# Side-chain swaps in a minibinder against a putative Saccharibacillus acetyltransferase

An arginine on a glycine-rich loop marks this site on the target, a putative acetyltransferase from Saccharibacillus. In the starting design, a 79-residue minibinder, it meets an aspartate, a tryptophan and a tyrosine. All structures and binding effects described here are computed predictions, not laboratory measurements.

Target sequence, possibly a single domain: MNQKASGRADYAIRDEIEGDAGRLIELFGQLGYPVSEEELSLRLTALRRREDYAIRVAERDRKLIGMIAFHSEMALLQPTCEVRVMALVVAEQERGSGIGGRLLAEAEDWARDRNASYMRLNSGIREERSKAHIFYRSRGYDSGSIGFSKKLRTDSERQSAKSE

Starting binder: GEKLDVEEIENLVRSDKLAIESIELIGINEEEYAYFARLRPIDSDAKWFAVLEVDKETKRLRSFNLFDDDGEIYMIINR

Computed backbone of the complex, before any changes:
Amino acid sequence: MNQKASGRADYAIRDEIEGDAGRLIELFGQLGYPVSEEELSLRLTALRRREDYAIRVAERDRKLIGMIAFHSEMALLQPTCEVRVMALVVAEQERGSGIGGRLLAEAEDWARDRNASYMRLNSGIREERSKAHIFYRSRGYDSGSIGFSKKLRTDSERQSAKSE
Amino acid sequence: GEKLDVEEIENLVRSDKLAIESIELIGINEEEYAYFARLRPIDSDAKWFAVLEVDKETKRLRSFNLFDDDGEIYMIINR
């Protein structure tokens, strides 16, 4: 039952909860959005009530070392659901430990539970993505889902690929 | 080129203790420019990268995806 995380396994990923705002301030600073604890707490309280929005945090030694925020969108004229990542940040001192990938995996699991077909990481310049696509491939990413959007595999497809 | 307002991007990457080594236009549509940036942490020789999108009219950053040479993601901003 070992996790396949590449970084140190002494952290946990959990839902954001009331009381987290003060410990998120530095991460929001890294995102370029300094915000007061009071303002952030009010915003998090409002978002926590929504079923289509979720925030997960990574915690080590009572410090928050990463976060991801994402939400789902449904289309009226298409039978598909999409999950969009609004923000992801790994604490500066924790970069290189695999936390970013673990946070993305949390959003992917959440999206699969809601039958989302795609996860999107940017607003997207669709006609011009081929240049970034070539770059991601040269770094070993699959062009179908690396860096911009990822088609989520169904539960049966995941079952056949589950770890040993 | 002259279509990129580097000041906002430079401020963001400096707040994350990164230095910009190059920025290259990689895409254009009616509303946005897309760029690929090569970055370096200020205290190492590591090679990191970003893909970012900028709104043509407001010049505001619309998205910023930061990752390392192995492809691990460190930051996503998506407005």

Each variant carries one swap made on the baseline, the best design so far.

## Around the arginine loop and the Asn122 loop

The first variant changes aspartate 16 to glutamate in the binder's first helix. Asp16 hydrogen-bonds to target Gln30 and forms a salt bridge with target Arg95. With this swap, the design is predicted to be a far poorer binder than the baseline. No reliable pose emerges. Since the charge is conserved, the extra length is the likely problem.

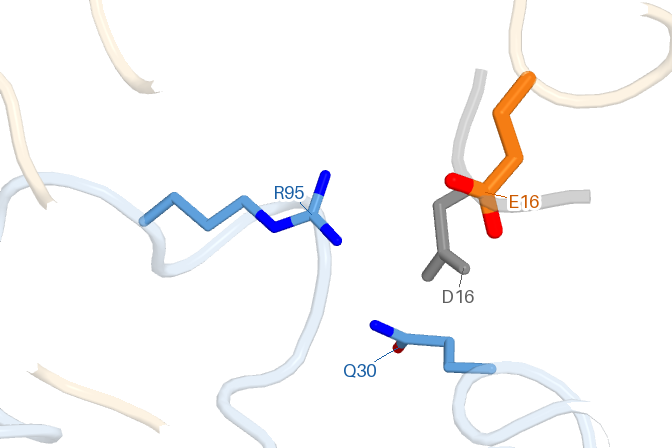
Aspartate 16 to glutamate, overlaid on the earlier pose, with the old side chain gray, the new one orange and target Gln30 and Arg95 blue. Each close-up shows one of several predicted models, with close polar atoms joined by dashes; some don't hold up in repeat predictions, and the text doesn't count them.

On the binder's third strand, glutamate 53 to arginine replaces a residue that hydrogen-bonds along target Asn122, Ser123 and Gly124. Predicted binding goes down sharply. In a shifted pose, Arg53 bonds to the Asn122 backbone and merely rests against Ser123. This loop probably suits a compact hydrogen-bond acceptor better than a long, positive donor.

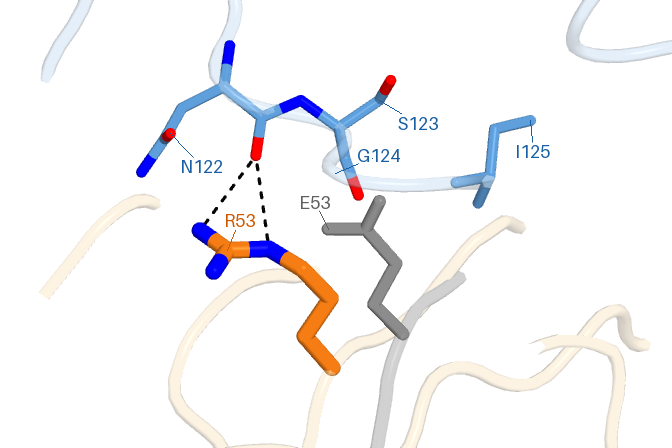
Glutamate 53 to arginine beside target Asn122, Ser123, Gly124 and Ile125.

## Along the paired strands

The binder's fifth strand pairs with a target strand. Tyrosine 74 to asparagine alters a residue there that bonds backbone to backbone with target Val90, lies against Arg95 and Gly96, and hydrogen-bonds to the Gly96 backbone. As a result, much of the predicted affinity is lost. Asn74 keeps the Val90 and Arg95 contacts but loses Gly96, and the binder moves. The small amide apparently cannot match tyrosine's reach and surface.

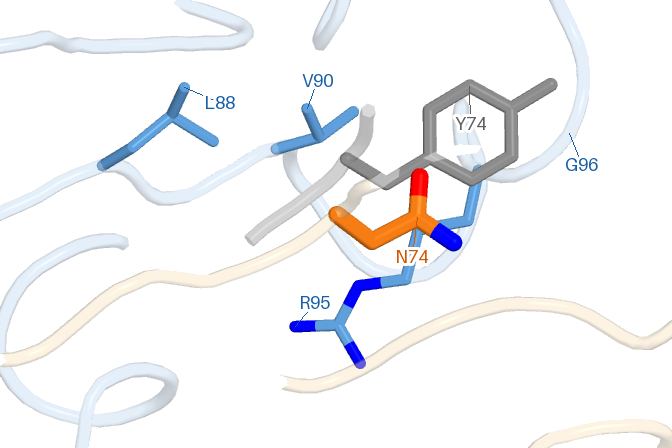
Tyrosine 74 to asparagine, with target Leu88, Val90, Arg95 and Gly96.

Further along, isoleucine 76 to phenylalanine changes a side chain nestled among target Val85, Leu88 and Leu121. This variant is expected to underperform the baseline by a wide margin. It cannot be placed on the target with confidence. A rigid ring may be too bulky for this hydrophobic pocket, disturbing the backbone pairing with Leu88.

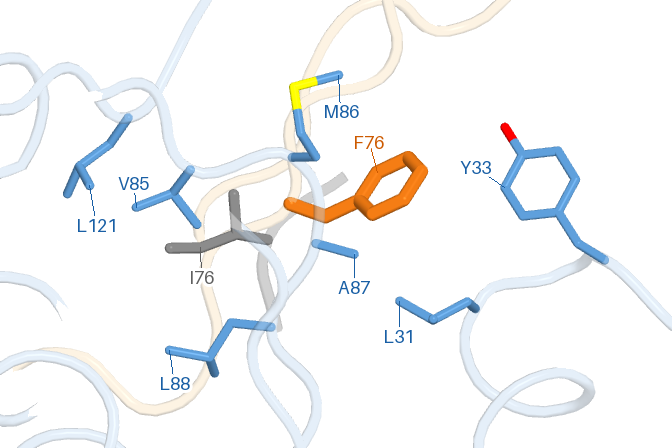
Isoleucine 76 to phenylalanine, overlaid on the earlier pose near target Val85, Leu88 and Leu121.

In the binder loop preceding that strand, aspartate 69 to asparagine neutralizes a residue that only grazes target Arg139. Modelled binding persists essentially unchanged. Asn69 is just as peripheral, which suggests that the charge contributes little. The swap is not kept.

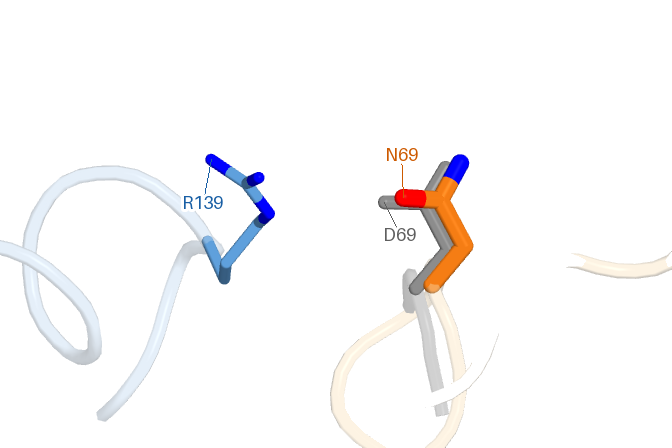
Aspartate 69 to asparagine near target Arg139.

Isoleucine 73 to leucine, in the same loop, reshapes a side chain touching target Leu88, Gly100 and Leu104. The prediction is a much poorer binder than the baseline. With no dependable pose, the cause is uncertain, but the two residues are isomers, so the position of the branch seems to matter.

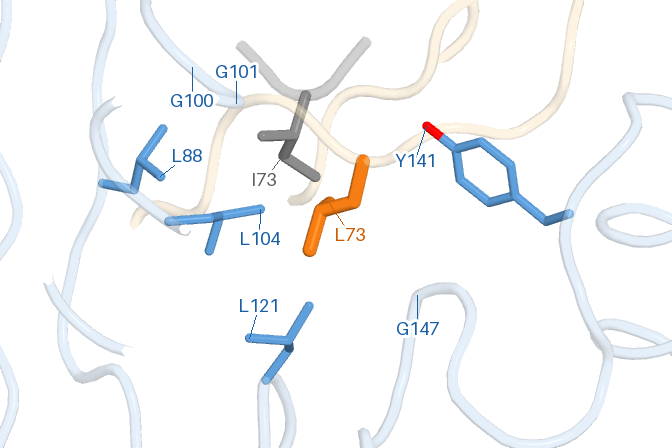
Isoleucine 73 to leucine, overlaid on the earlier pose near target Leu88, Gly100 and Leu104.

## The sheet face and its edge

On the binder's fourth strand, asparagine 65 to valine replaces a residue in marginal contact with target Leu121, Asn122 and Gly147. Computed binding goes up. The pose adjusts and Val65 settles against target Phe148, although some contacts elsewhere lapse. Valine favors strands and plausibly offers the aromatic ring a better partner than a polar amide does. This variant becomes the baseline.

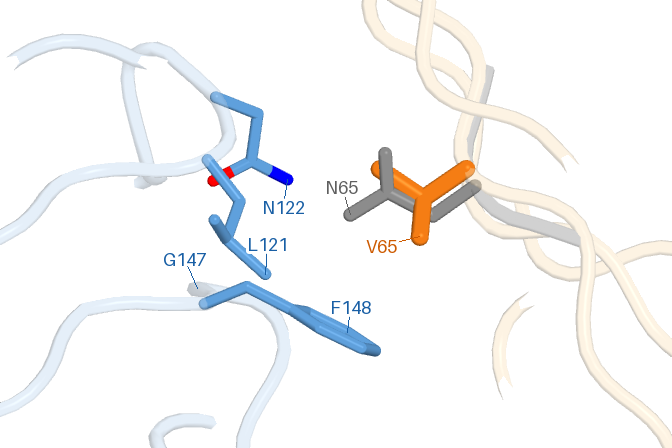
Asparagine 65 to valine, with target Leu121, Asn122, Gly147 and Phe148.

Next comes glutamate 53 to tyrosine. In the new baseline, Glu53 touches target Asn122 and hydrogen-bonds to Ser123 and Gly124. The swap costs a great deal of predicted affinity. Tyr53 bonds to Asn122 and reaches target Ile125 and Phe148, but the Ser123 and Gly124 bonds vanish as the binder shifts. As with arginine, new contacts seem unable to replace the carboxylate's hold on the loop.

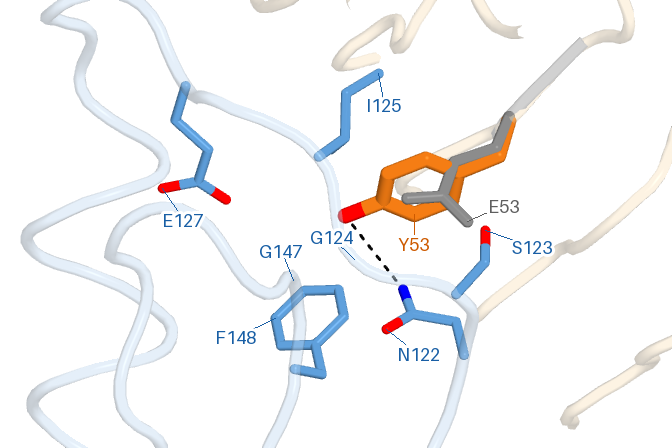
Glutamate 53 to tyrosine beside target Asn122, Ser123, Gly124, Ile125 and Phe148.

Tyrosine 74 to phenylalanine removes the hydroxyl from the binder ring lying against target Arg95 and Gly96. The variant is predicted to underperform the baseline. Phe74 contacts target Val90 and Arg95 but not Gly96, and the altered pose breaks the salt bridge between binder Lys17 and target Glu92. The hydroxyl probably anchors the ring to the Gly96 backbone.

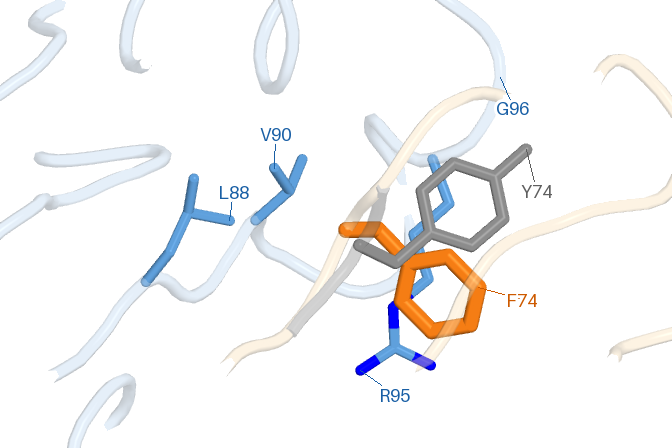
Tyrosine 74 to phenylalanine, with target Leu88, Val90, Arg95 and Gly96.

At the end of the binder's fifth strand, asparagine 78 to aspartate changes a residue that hydrogen-bonds to the backbones of target Val85, Met86 and Leu121. With this swap, the hold on the target is expected to weaken. Asp78 keeps the Met86 pairing and gains a salt bridge with target Arg84, yet loses the Val85 and Leu121 bonds. The likely reason is that a carboxylate, unlike an amide, cannot donate hydrogen bonds to backbone carbonyls.

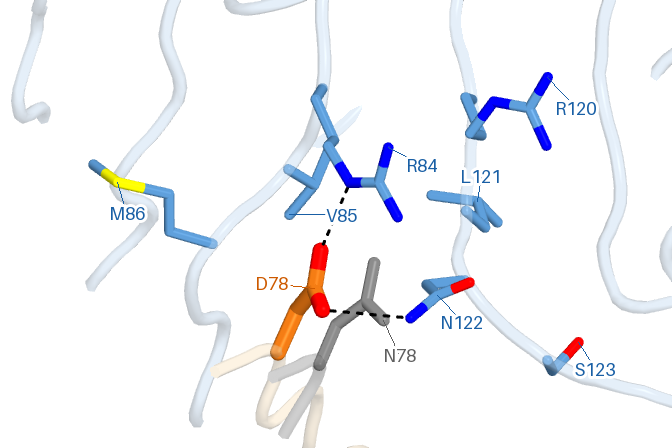
Asparagine 78 to aspartate among target Arg84, Val85, Met86 and Leu121.

## The rim and the arginine loop

Glutamate 32 to glycine, on the binder's second strand, deletes a side chain that hydrogen-bonds to target Ser123. The design is predicted to be on par with the baseline. Gly32 only brushes target Ile125, while a shift brings binder Phe49 against target Phe135 and binder Val51 against target Tyr136. The lost bond may be dispensable, or offset by this packing. Glu32 stays.

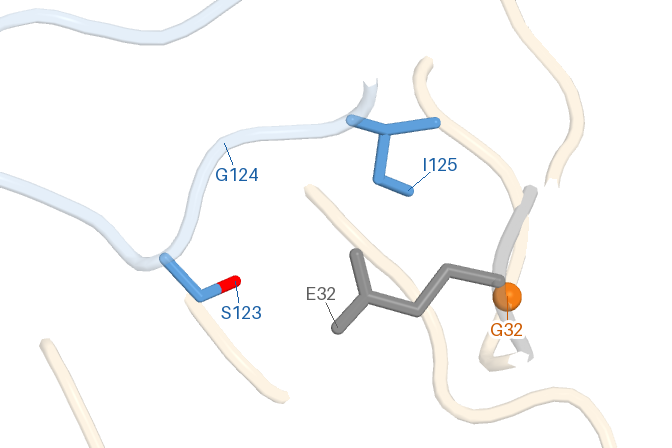
Glutamate 32 to glycine near target Ser123, Gly124 and Ile125.

In the binder's first helix, serine 15 to isoleucine enlarges a residue that scarcely reaches target Gly29 and Gln30. Modelled binding drops steeply. Ile15 finds no stable partner, the pose changes, and binder Lys17 and Trp48 part from target Glu92 and Arg95, respectively. Local contacts do not explain so large an effect, though a branched side chain might perturb the helix.

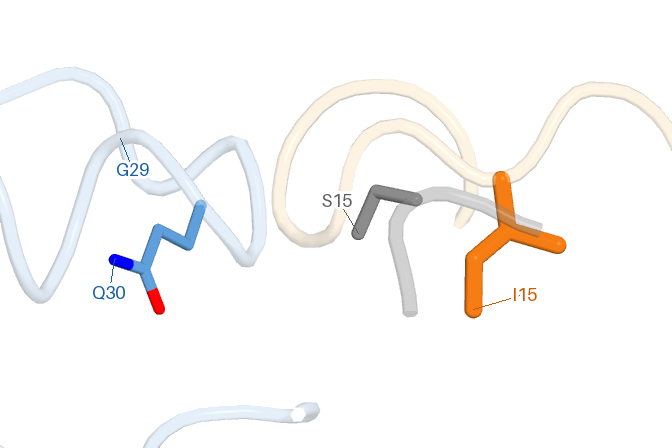
Serine 15 to isoleucine beside target Gly29 and Gln30.

Glycine 71 to glutamine adds a side chain to a binder loop that skims target Ser138. Predicted affinity is neither gained nor lost. Gln71 leans on target Arg139 and bonds to its backbone, a gain perhaps cancelled by the cost of ordering a flexible side chain. The baseline keeps glycine.

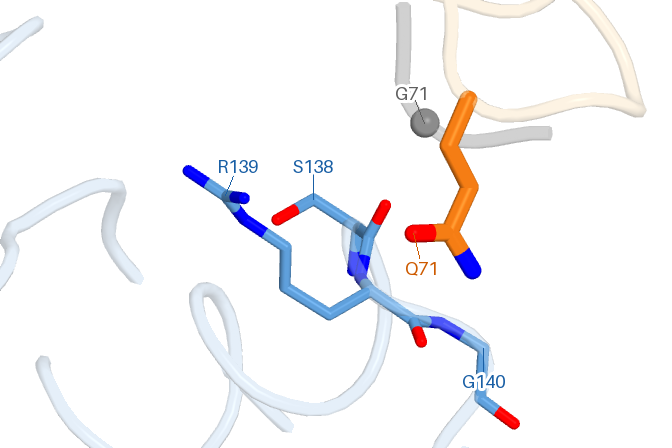
Glycine 71 to glutamine, with target Ser138, Arg139 and Gly140.

On the binder's first strand, isoleucine 26 to leucine alters a contact with target Ile146. The variant falls short of the baseline in computed binding. Leu26 makes no lasting target contact, and the repositioned binder again loses its Lys17 and Trp48 interactions. Isoleucine's branching near the backbone may support both the strand and its fit.

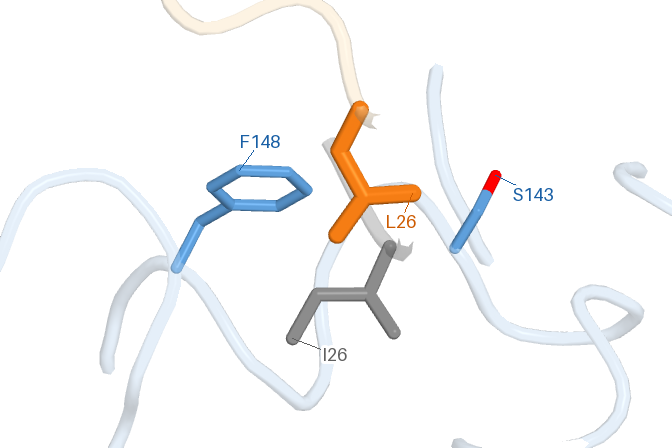
Isoleucine 26 to leucine, with the earlier binder overlaid on the new pose near target Ser143 and Phe148.

Aspartate 16 to asparagine removes the charge from the binder residue that now rests on target Gln30 and forms a salt bridge with Arg95. When it is applied, binding is predicted to strengthen. Asn16 hydrogen-bonds to the side chain and backbone of Gln30, and its own backbone bonds to Arg95. An amide that keeps aspartate's length and can also donate apparently outweighs the salt bridge. This variant becomes the baseline.

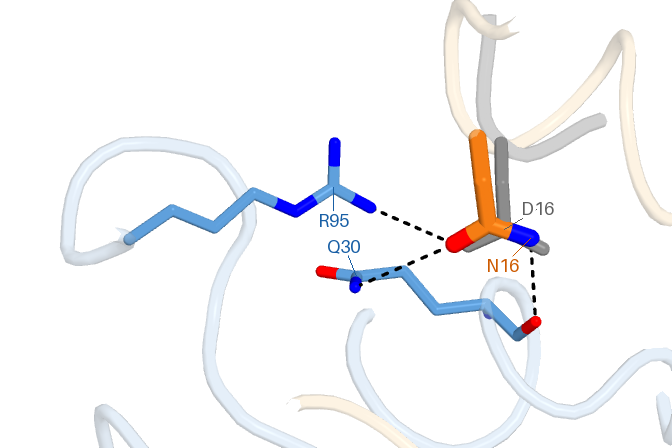
Aspartate 16 to asparagine beside target Gln30 and Arg95.

Tyrosine 74 to tryptophan enlarges the binder ring that now touches target Val90, Arg95 and Gly96. The result is predicted to be a far poorer binder than the baseline. Trp74 retains Val90 and Arg95 but loses Gly96, and in the shifted pose binder Asn16 separates from target Gln30. The indole lacks tyrosine's hydroxyl, and its bulk may also displace the helix.

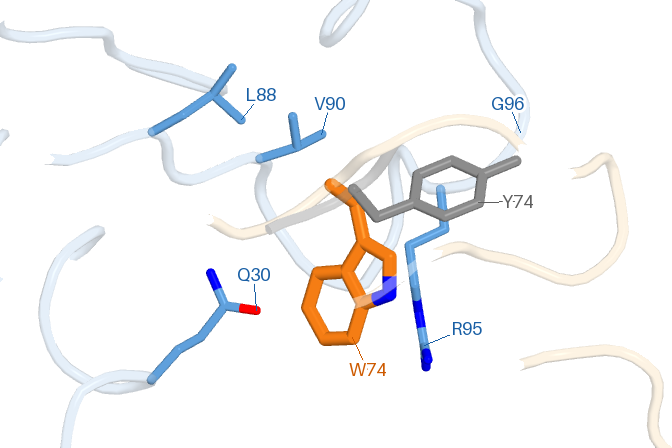
Tyrosine 74 to tryptophan, with target Gln30, Val90, Arg95 and Gly96.

## The whole interface

The best design combines asparagine 65 to valine with aspartate 16 to asparagine. It is predicted to bind far better than the starting design, with a confidently modelled interface.

Final binder: GEKLDVEEIENLVRSNKLAIESIELIGINEEEYAYFARLRPIDSDAKWFAVLEVDKETKRLRSFVLFDDDGEIYMIINR

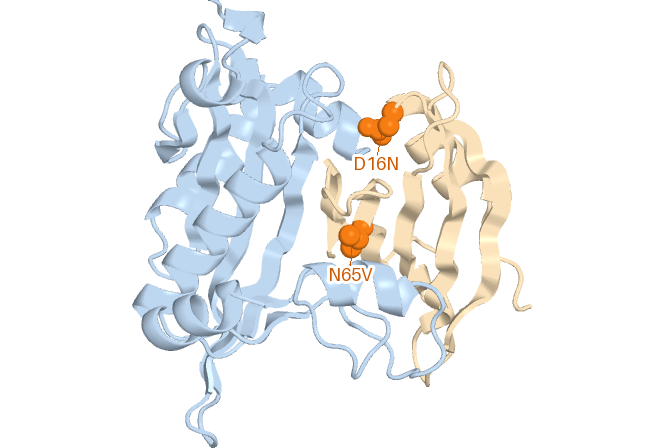
The final complex, with the target pale blue, the binder pale orange and the swapped side chains, Asn16 and Val65, as orange spheres.

The predictions favor a binder strand that pairs with target Met86, Leu88 and Val90. Along and beside it, they prefer isoleucine at binder positions 73 and 76 for hydrophobic fit, tyrosine at 74 to reach target Gly96, and an amide at 78 to bond to the target backbone. Around this core, they favor glutamate at 53 for target Ser123 and Gly124, valine at 65 against target Phe148, isoleucine at 26 against target Ile146, and a short neutral amide at 16 for target Gln30.

Binder positions 32, 69 and 71 tolerate the swaps tried, without predicted gain. The changes to avoid are larger side chains at 15, 16, 53, 74 and 76, loss of the hydroxyl at 74, a carboxylate at 78, and leucine in place of isoleucine at 26 or 73.